Substitutions in a nanobody against antibiotic biosynthesis monooxygenase

Target, antibiotic biosynthesis monooxygenase: MNKPTQTAKPYYRIDSFLVPVAARTEFLARVHETHAVLRQQDGFRQDFIVEQHLDEAKLTIVTVAEWDNEDVVANARKQVQVLHAKNNFDPQQFFARLGIKAEMGNYRPVAE

Starting nanobody, numbered sequentially along the chain: EVQLVESGGGLVQAGGSLRLSCVASGIDISRLLLAWYRQPPGNERDWVATIMPDGTSYADSVKGRFTVSRDNAKNTLYLQMNSLEPEDTATYYCWDNFHDIWGQGTLVTVSS

Co-folded model of the target and the binder:
């Protein structure tokens, strides 16, 4: 049953990663760890983690996190930073070591 | 064509401040992982600071003294350098992780 009246428009975080195949397992372990934190935050709706193999050496991984609104994302980002600090984890060094290239964005639904 | 152009380097006395700029063209920096690196004379290129949409990180040697930021409307990355030391003397480069593109560099010389 469709809801004709929507709650507040959702807010999306969508990241795209070019990942060497050799790095896939280690990269996805980190992604799942981060998304486990996201799933516990207020205002989290759902997430998707998807992949496309480009060739024998590289794949694309896209992550999507859907939130109630932009305001709740700030706290979620802080909690990921807490996780990173506790684990002594630096995303830049991690990406550099694994040869990962990243593009990260925030999106709103298309307006009618 | 994608380009990164650094500016703002120069000669400064120890304890002084400088602000470096990195102007991007041909790309939208708002979604990117961007970083500052530096190469002291006769030495290897060292990581200084990283900015992502979600946050920043710094090398231990510059924490508390340097601040990386960006102005998405001007498509420009900044490095505010305070409490400069002679050891900060280097050519400073900005780097775009996704496109693997470097700027030409800007020289900072800190005199005692």
């Amino acid at each position: 049953m469709n809801k004709p009246t929507q709650t507040a428009k959702p807010y999306y975080r969508i990241d795209s990663f070019l990942v060497p195949v050799a790095a896939r397992t280690e990269f996805l372990a980190r992604v799942h760890e981060t998304h486990a934190v996201l799933r516990q935050q207020d205002g989290f709706r759902q997430d998707f983690i998807v992949e496309q193999h480009l060739d024998e050496a590289k794949l694309t991984i896209v992550t999507v996190a859907e939130w109630d609104n932009e305001d709740v994302v700030a706290n979620a980002r802080k909690q990921v930073q807490v996780l990173h600090a506790k684990n002594n984890f630096d995303p830049q060094q991690f990406f550099a070591r694994l040869g990962i290239k990243a593009e990260m964005g925030n999106y709103r639904p298309v307006a009618e | 064509e994608v380009q990164l152009v650094e500016s703002g380097g120069g000669l400064v006395q120890a304890g002084g401040s400088l602000r470096l700029s990195c102007v991007a063209s041909g790309i939208d920096i708002s979604r990117l992982l961007l970083a500052w690196y530096r190469q002291p004379p006769g030495n290897e290129r060292d990581w200084v600071a990283t900015i992502m949409p979600d946050g920043t990180s710094y090398a231990d040697s510059v924490k508390g003294r340097f601040t990386v930021s960006r102005d998405n409307a001007k498509n420009t990355l900044y490095l505010q350098m305070n409490s400069l030391e002679p050891e900060d003397t280097a050519t400073y480069y900005c780097w775009d992780n996704f496109h693997d593109i470097w700027g030409q560099g800007t020289l900072v010389t800190v005199s005692s």

All structures here were modelled, so every effect on binding should be read as a prediction rather than a measurement.

Candidate 1. The starting nanobody served as the first reference, meaning the best design so far. N97L changed a CDR3 asparagine that hydrogen-bonded to the backbone of target I100 and A102. The N97L variant was predicted to bind far less strongly and was dropped. It could not be placed reliably on the target. Leucine is similar in size to asparagine but lacks its amide, so it presumably left those backbone groups without a partner.

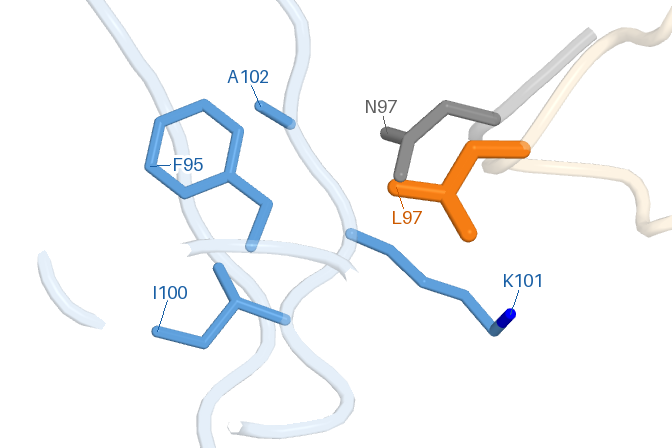
N97L, overlaid on the reference pose near target I100 and A102, with the old side chain gray, the new one orange and target residues blue. Only one of the repeated predictions is pictured each time, with dashes for its possible hydrogen bonds; the description keeps to bonds found in a majority of the models.

Candidate 2. F98R replaced the next CDR3 residue, whose ring rested against target A102 and E103. When it was introduced into the reference, predicted binding was greatly weakened, and it was discarded. No dependable pose emerged. Although arginine might have paired with E103, a flexible, charged chain was apparently a poor substitute for a flat hydrophobic ring.

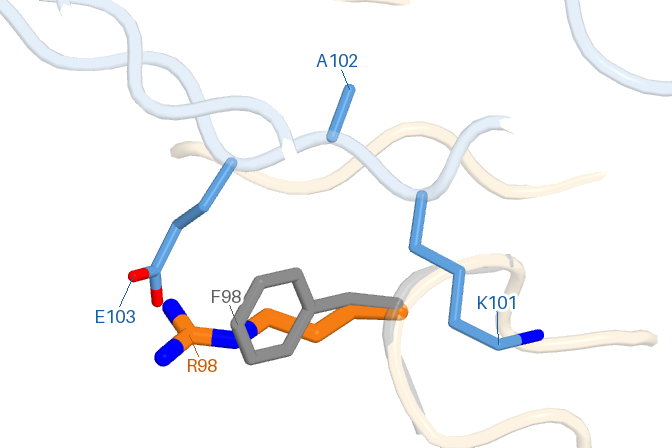
F98R, overlaid on the reference pose beside target K101, A102 and E103.

Candidate 3. D54Y altered a CDR2 aspartate that formed a salt bridge with target R13, lay against R77 and shared a backbone hydrogen bond with Q81. Swapping in tyrosine gave a much weaker predicted binder, which was set aside. Its position on the target was uncertain. Losing a negative charge beside the arginines was the likely cost.

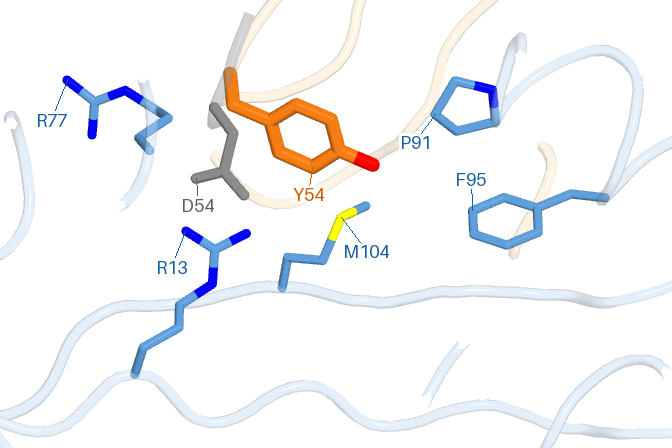
D54Y with target R13, R77, P91, F95 and M104.

Candidate 4. L33M changed a CDR1 leucine that contacted target Q92 and F95 on a helix. The variant was expected to bind about as strongly as the reference, so leucine stayed. Methionine kept the contact with F95 but lost Q92, suggesting that either aliphatic side chain could cover the target's ring adequately.

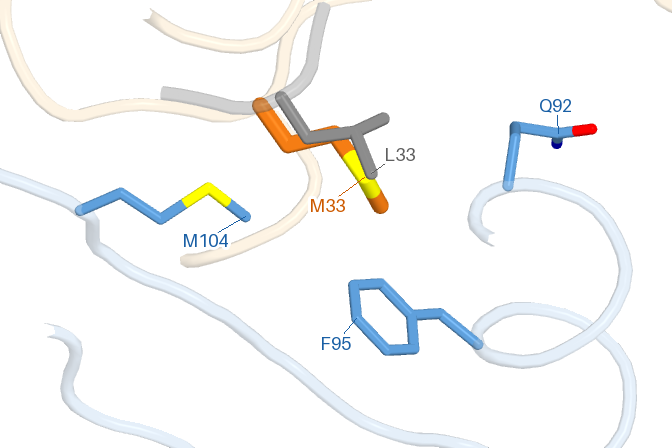
L33M with target Q92, F95 and M104.

Candidate 5. D54H returned to the CDR2 aspartate paired with target R13. With histidine in the reference, modelled binding fell sharply, and the substitution was dropped. The binding mode was unresolved. Histidine is polar but mostly uncharged at neutral pH, so the result suggested that polarity alone could not replace the carboxylate.

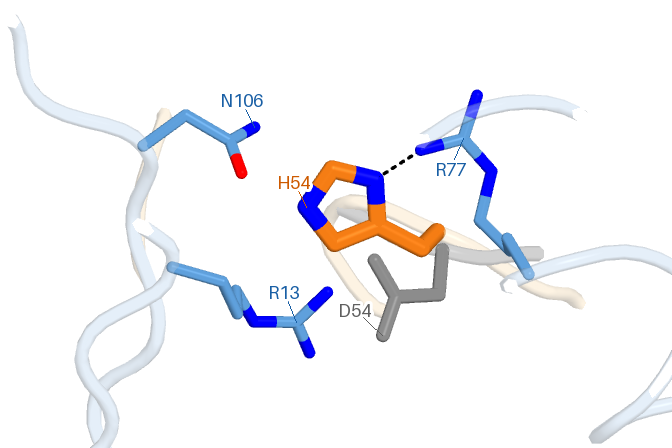
D54H with target R13, R77 and N106.

Candidate 6. T50A shortened a CDR2 threonine that sat against target Q92. The swap produced a stronger predicted binder, which became the reference. Alanine still touched Q92, so the contacts did not explain the gain. Removing the branched side chain may have eased crowding around that glutamine.

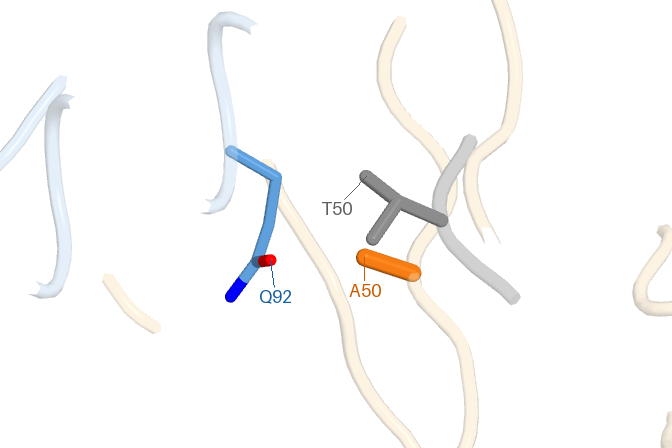
T50A beside target Q92.

Candidate 7. S57R replaced a CDR2 serine that hydrogen-bonded to D90 in a target loop. The variant was predicted to bind much less strongly than the T50A reference and was not kept. It had no well-defined pose. Arginine complements aspartate in charge, but it may have been far too long for a gap that serine's hydroxyl already bridged.

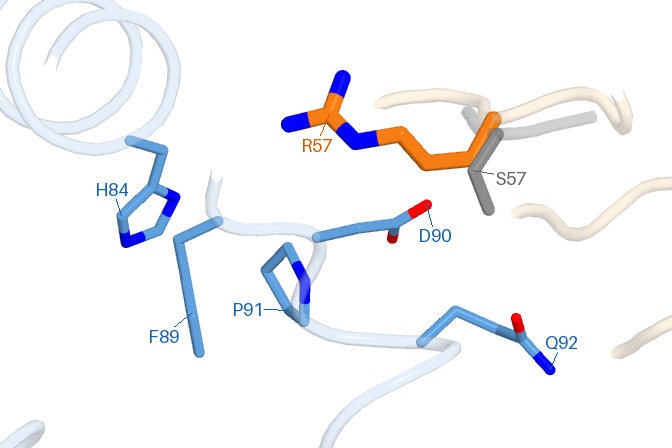
S57R with target H84, F89, D90, P91 and Q92.

Candidate 8. G55E added a side chain to a CDR2 glycine that had no consistent contact with the target. When it entered the reference, predicted binding improved, and it was carried forward alongside T50A. The glutamate lay against target Q81 and P91 and hydrogen-bonded to H84. It probably helped by reaching unused helical surface without displacing an existing side chain.

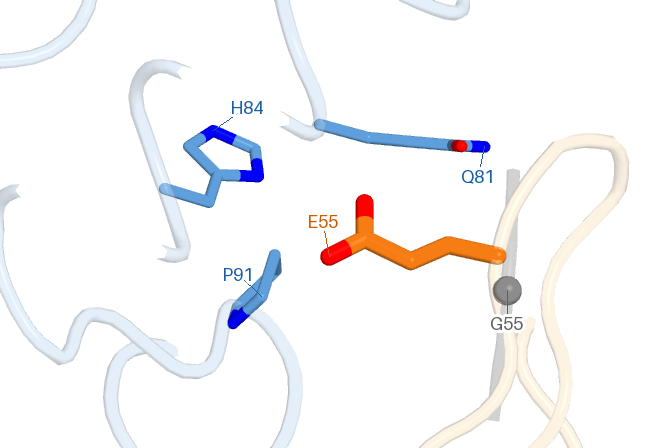
G55E with target Q81, H84 and P91.

Candidate 9. N97F revisited the CDR3 asparagine that bonded to the backbone of target I100 and A102. Swapping in phenylalanine left a far weaker predicted binder, and asparagine was retained. No trustworthy placement was found. Like leucine, phenylalanine could not make the amide's hydrogen bonds, which pointed to a need for polar pairing that hydrophobic bulk could not meet.

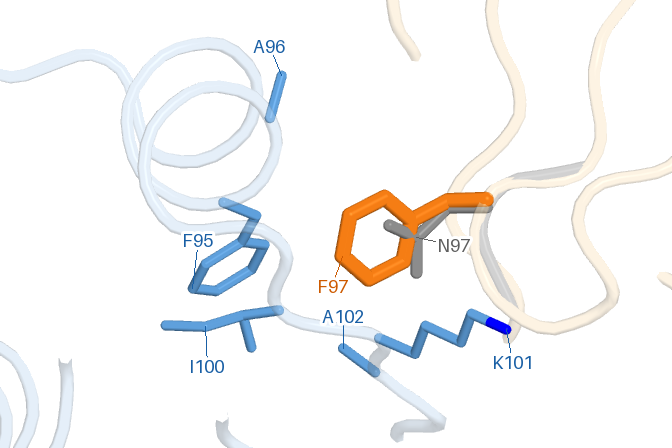
N97F, overlaid on the reference pose near target F95, A96, I100, K101 and A102.

Candidate 10. M52I changed a CDR2 methionine that contacted both P91 on a target helix and M104 on a strand. The variant was predicted to bind less strongly and was discarded. Isoleucine kept M104 but lost P91. Being shorter and branched near the backbone, it seemed unable to span the space as methionine had.

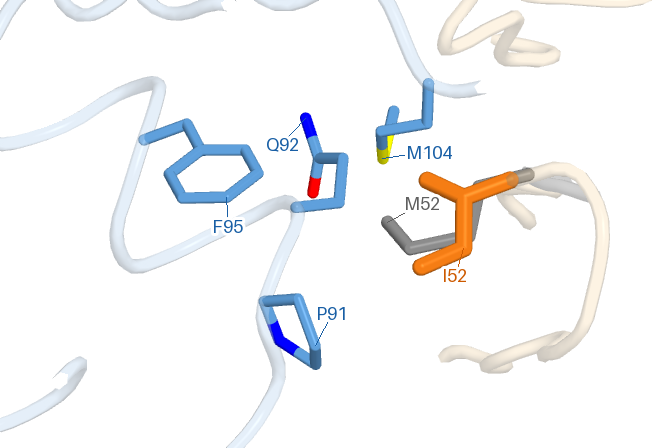
M52I with target P91, Q92, F95 and M104.

Candidate 11. L33F enlarged the CDR1 leucine lying against target Q92 and F95. Once it was introduced, predicted binding was much weaker, so leucine remained. The ring touched the same target residues, and binder M52 gained contact with F95. However, binder framework residue W47 lost its hydrogen bond to target Q92 and its contact with Q93. The rigid ring may have shifted the helix relative to the nanobody, where flexible methionine had been accommodated.

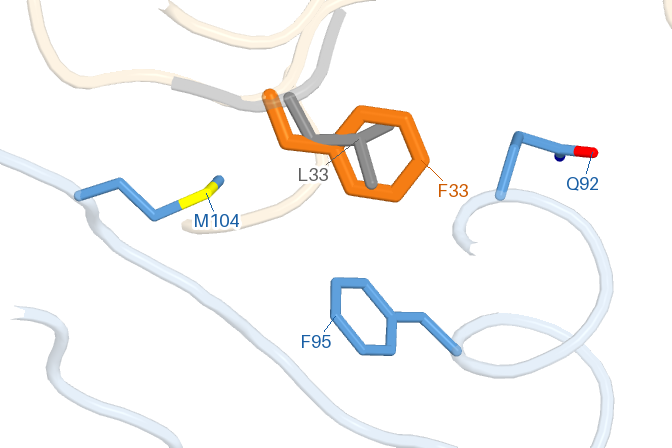
L33F with target Q92, F95 and M104.

Candidate 12. D54F replaced the CDR2 aspartate, which in this reference formed salt bridges with both target R13 and R77, plus its backbone hydrogen bond with Q81. The swap gave a weaker predicted binder and was not adopted. Phenylalanine lay against R13, R77 and N106, and the backbone hydrogen bond moved to R77. These contacts apparently did not repay the lost charge. The drop was smaller than with tyrosine or histidine, though those had been compared with an earlier reference.

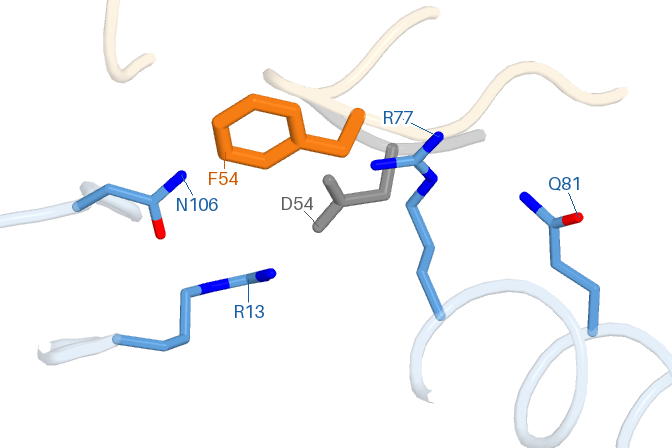
D54F with target R13, R77, Q81 and N106.

Candidate 13. S30E changed a CDR1 serine that only grazed target M104. The variant was expected to bind about as well as the reference, which stayed unchanged. Glutamate found no lasting partner, and neighbouring binder R31 lost a contact with target E103. Position 30 seemed too peripheral for this substitution to matter much.

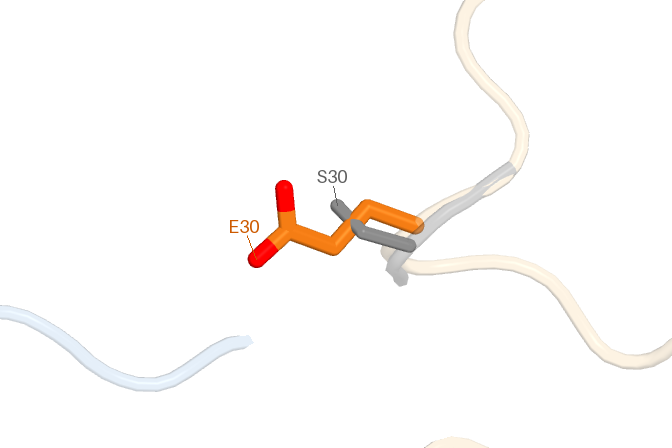
S30E, with no target residue close enough to be drawn.

Candidate 14. M52F placed a ring where the CDR2 methionine met target P91 and M104. In the reference background, it weakened predicted binding and was dropped. Phenylalanine kept those contacts and added Q92 and F95, so touching more of the target was not enough. Together with M52I, this suggested that the site favored a flexible, unbranched chain that could adapt to its shape.

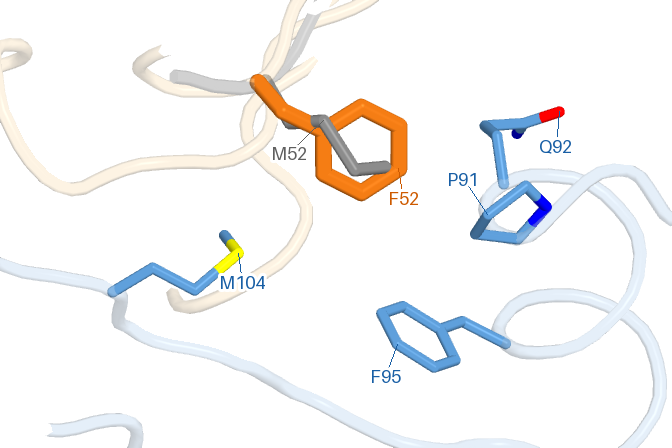
M52F with target P91, Q92, F95 and M104.

Candidate 15. F98P replaced the CDR3 phenylalanine, which by then lay along target strand residues K101, A102 and E103. Swapping in proline made the design a far weaker predicted binder, and it was set aside. Its pose could not be established. Proline removed the broad aromatic surface and may also have distorted the backbone next to binder N97.

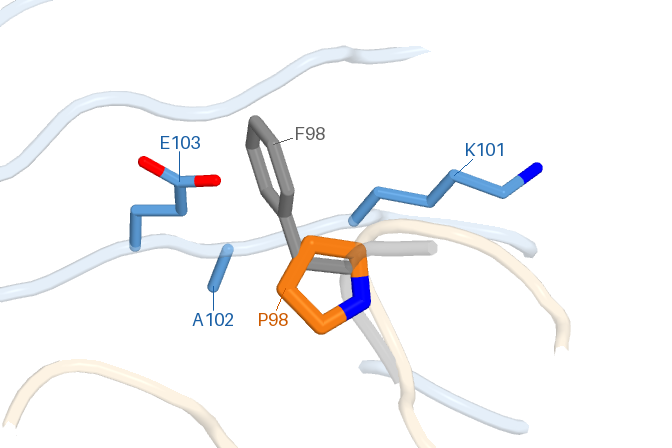
F98P with target K101, A102 and E103.

Candidate 16. P53K changed a CDR2 proline that rested on target M104. The variant was predicted to bind far less strongly, so proline stayed. The model gave no credible arrangement for the complex. Lysine may have loosened the turn carrying binder D54 and E55, or brought positive charge too close to target R13; this one substitution could not separate those explanations.

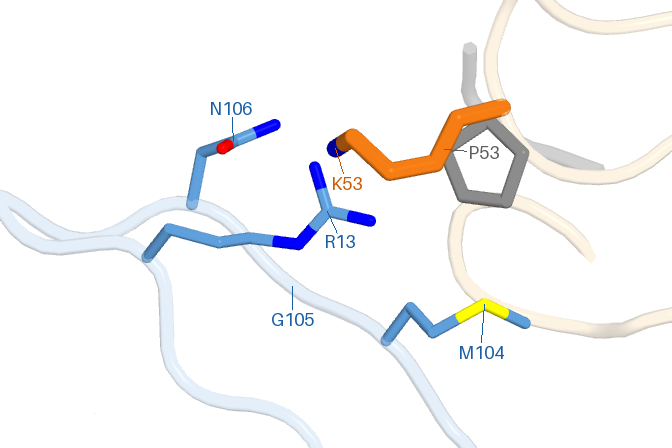
P53K, overlaid on the reference pose near target R13, M104, G105 and N106.

Candidate 17. F98E put an acid in place of the CDR3 ring that covered target K101 to E103. When it was introduced, modelled binding dropped steeply, and phenylalanine was kept. The placement was again unreliable. Repulsion from E103 may have contributed, but arginine and proline had also fared badly, making loss of the ring the simplest shared explanation.

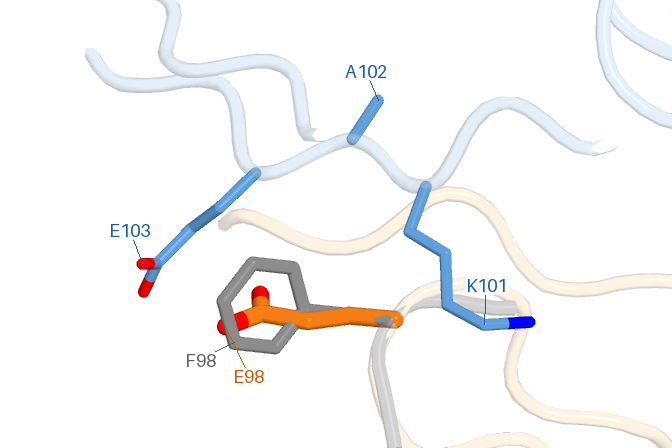
F98E with target K101, A102 and E103.

Candidate 18. L32Y replaced a CDR1 leucine that, in this reference, made only glancing contact with target E103 and M104. The swap yielded a stronger predicted binder, which became the reference. Tyrosine lay against E103 and hydrogen-bonded to it. Binder R31 traded its packing against target M104 for an added hydrogen bond to that residue's backbone, while binder W47 lost its hydrogen bond to target Q92. The new contacts along the strand probably outweighed these losses.

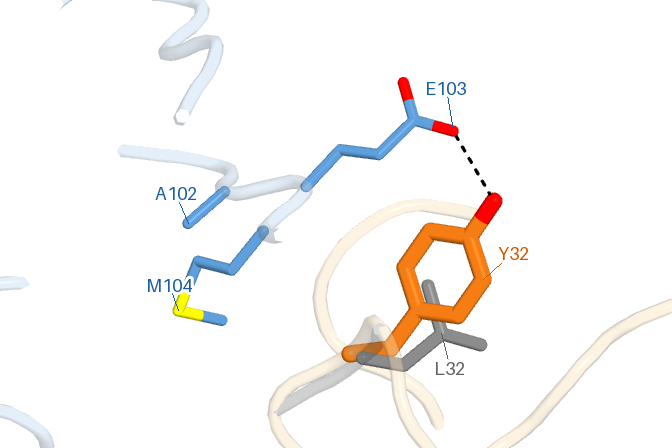
L32Y with target A102, E103 and M104.

The best design overall carried T50A, G55E and L32Y. It was predicted to bind far more strongly than the starting nanobody, and its modelled interface was well defined.

Final nanobody: EVQLVESGGGLVQAGGSLRLSCVASGIDISRYLLAWYRQPPGNERDWVAAIMPDETSYADSVKGRFTVSRDNAKNTLYLQMNSLEPEDTATYYCWDNFHDIWGQGTLVTVSS

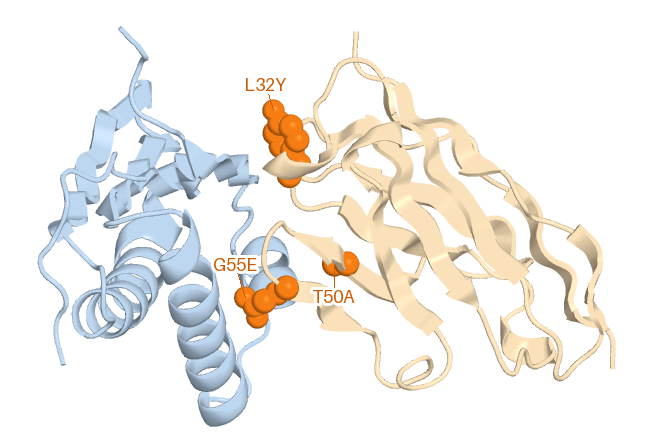
The whole final complex, with the target pale blue, the binder pale orange and the side chains that differ from the start shown as orange spheres.

The predictions favored a binder that held both the target's I100 to M104 segment and the helices nearby. Along that segment, they favored an amide at binder position 97 to pair with the backbone, phenylalanine at 98 to cover target K101 to E103, tyrosine at 32 to bond with E103, and proline at 53 against M104. Binder R31 also engaged target E103, M104 and Y107 in the final model, although it was never varied.

Around target P91, Q92 and F95, fit appeared to matter more than bulk. The preferred binder residues were leucine or methionine at 33, alanine at 50 and methionine at 52, with the untested W47 resting on target Q92 and Q93. The polar surface nearby favored aspartate at binder position 54 for target R13 and R77, glutamate at 55 for H84, and a small hydroxyl at 57 for D90.

The predictions argued against hydrophobic replacements at binder position 97, losing the ring at 98 or the charge at 54, phenylalanine at 33 or 52, isoleucine at 52, and long basic side chains at 53 or 57. The modelled gains came from trimming one side chain and extending others that had barely engaged the target, while the salt bridges at 54 and the backbone pairing at 97 stayed in place.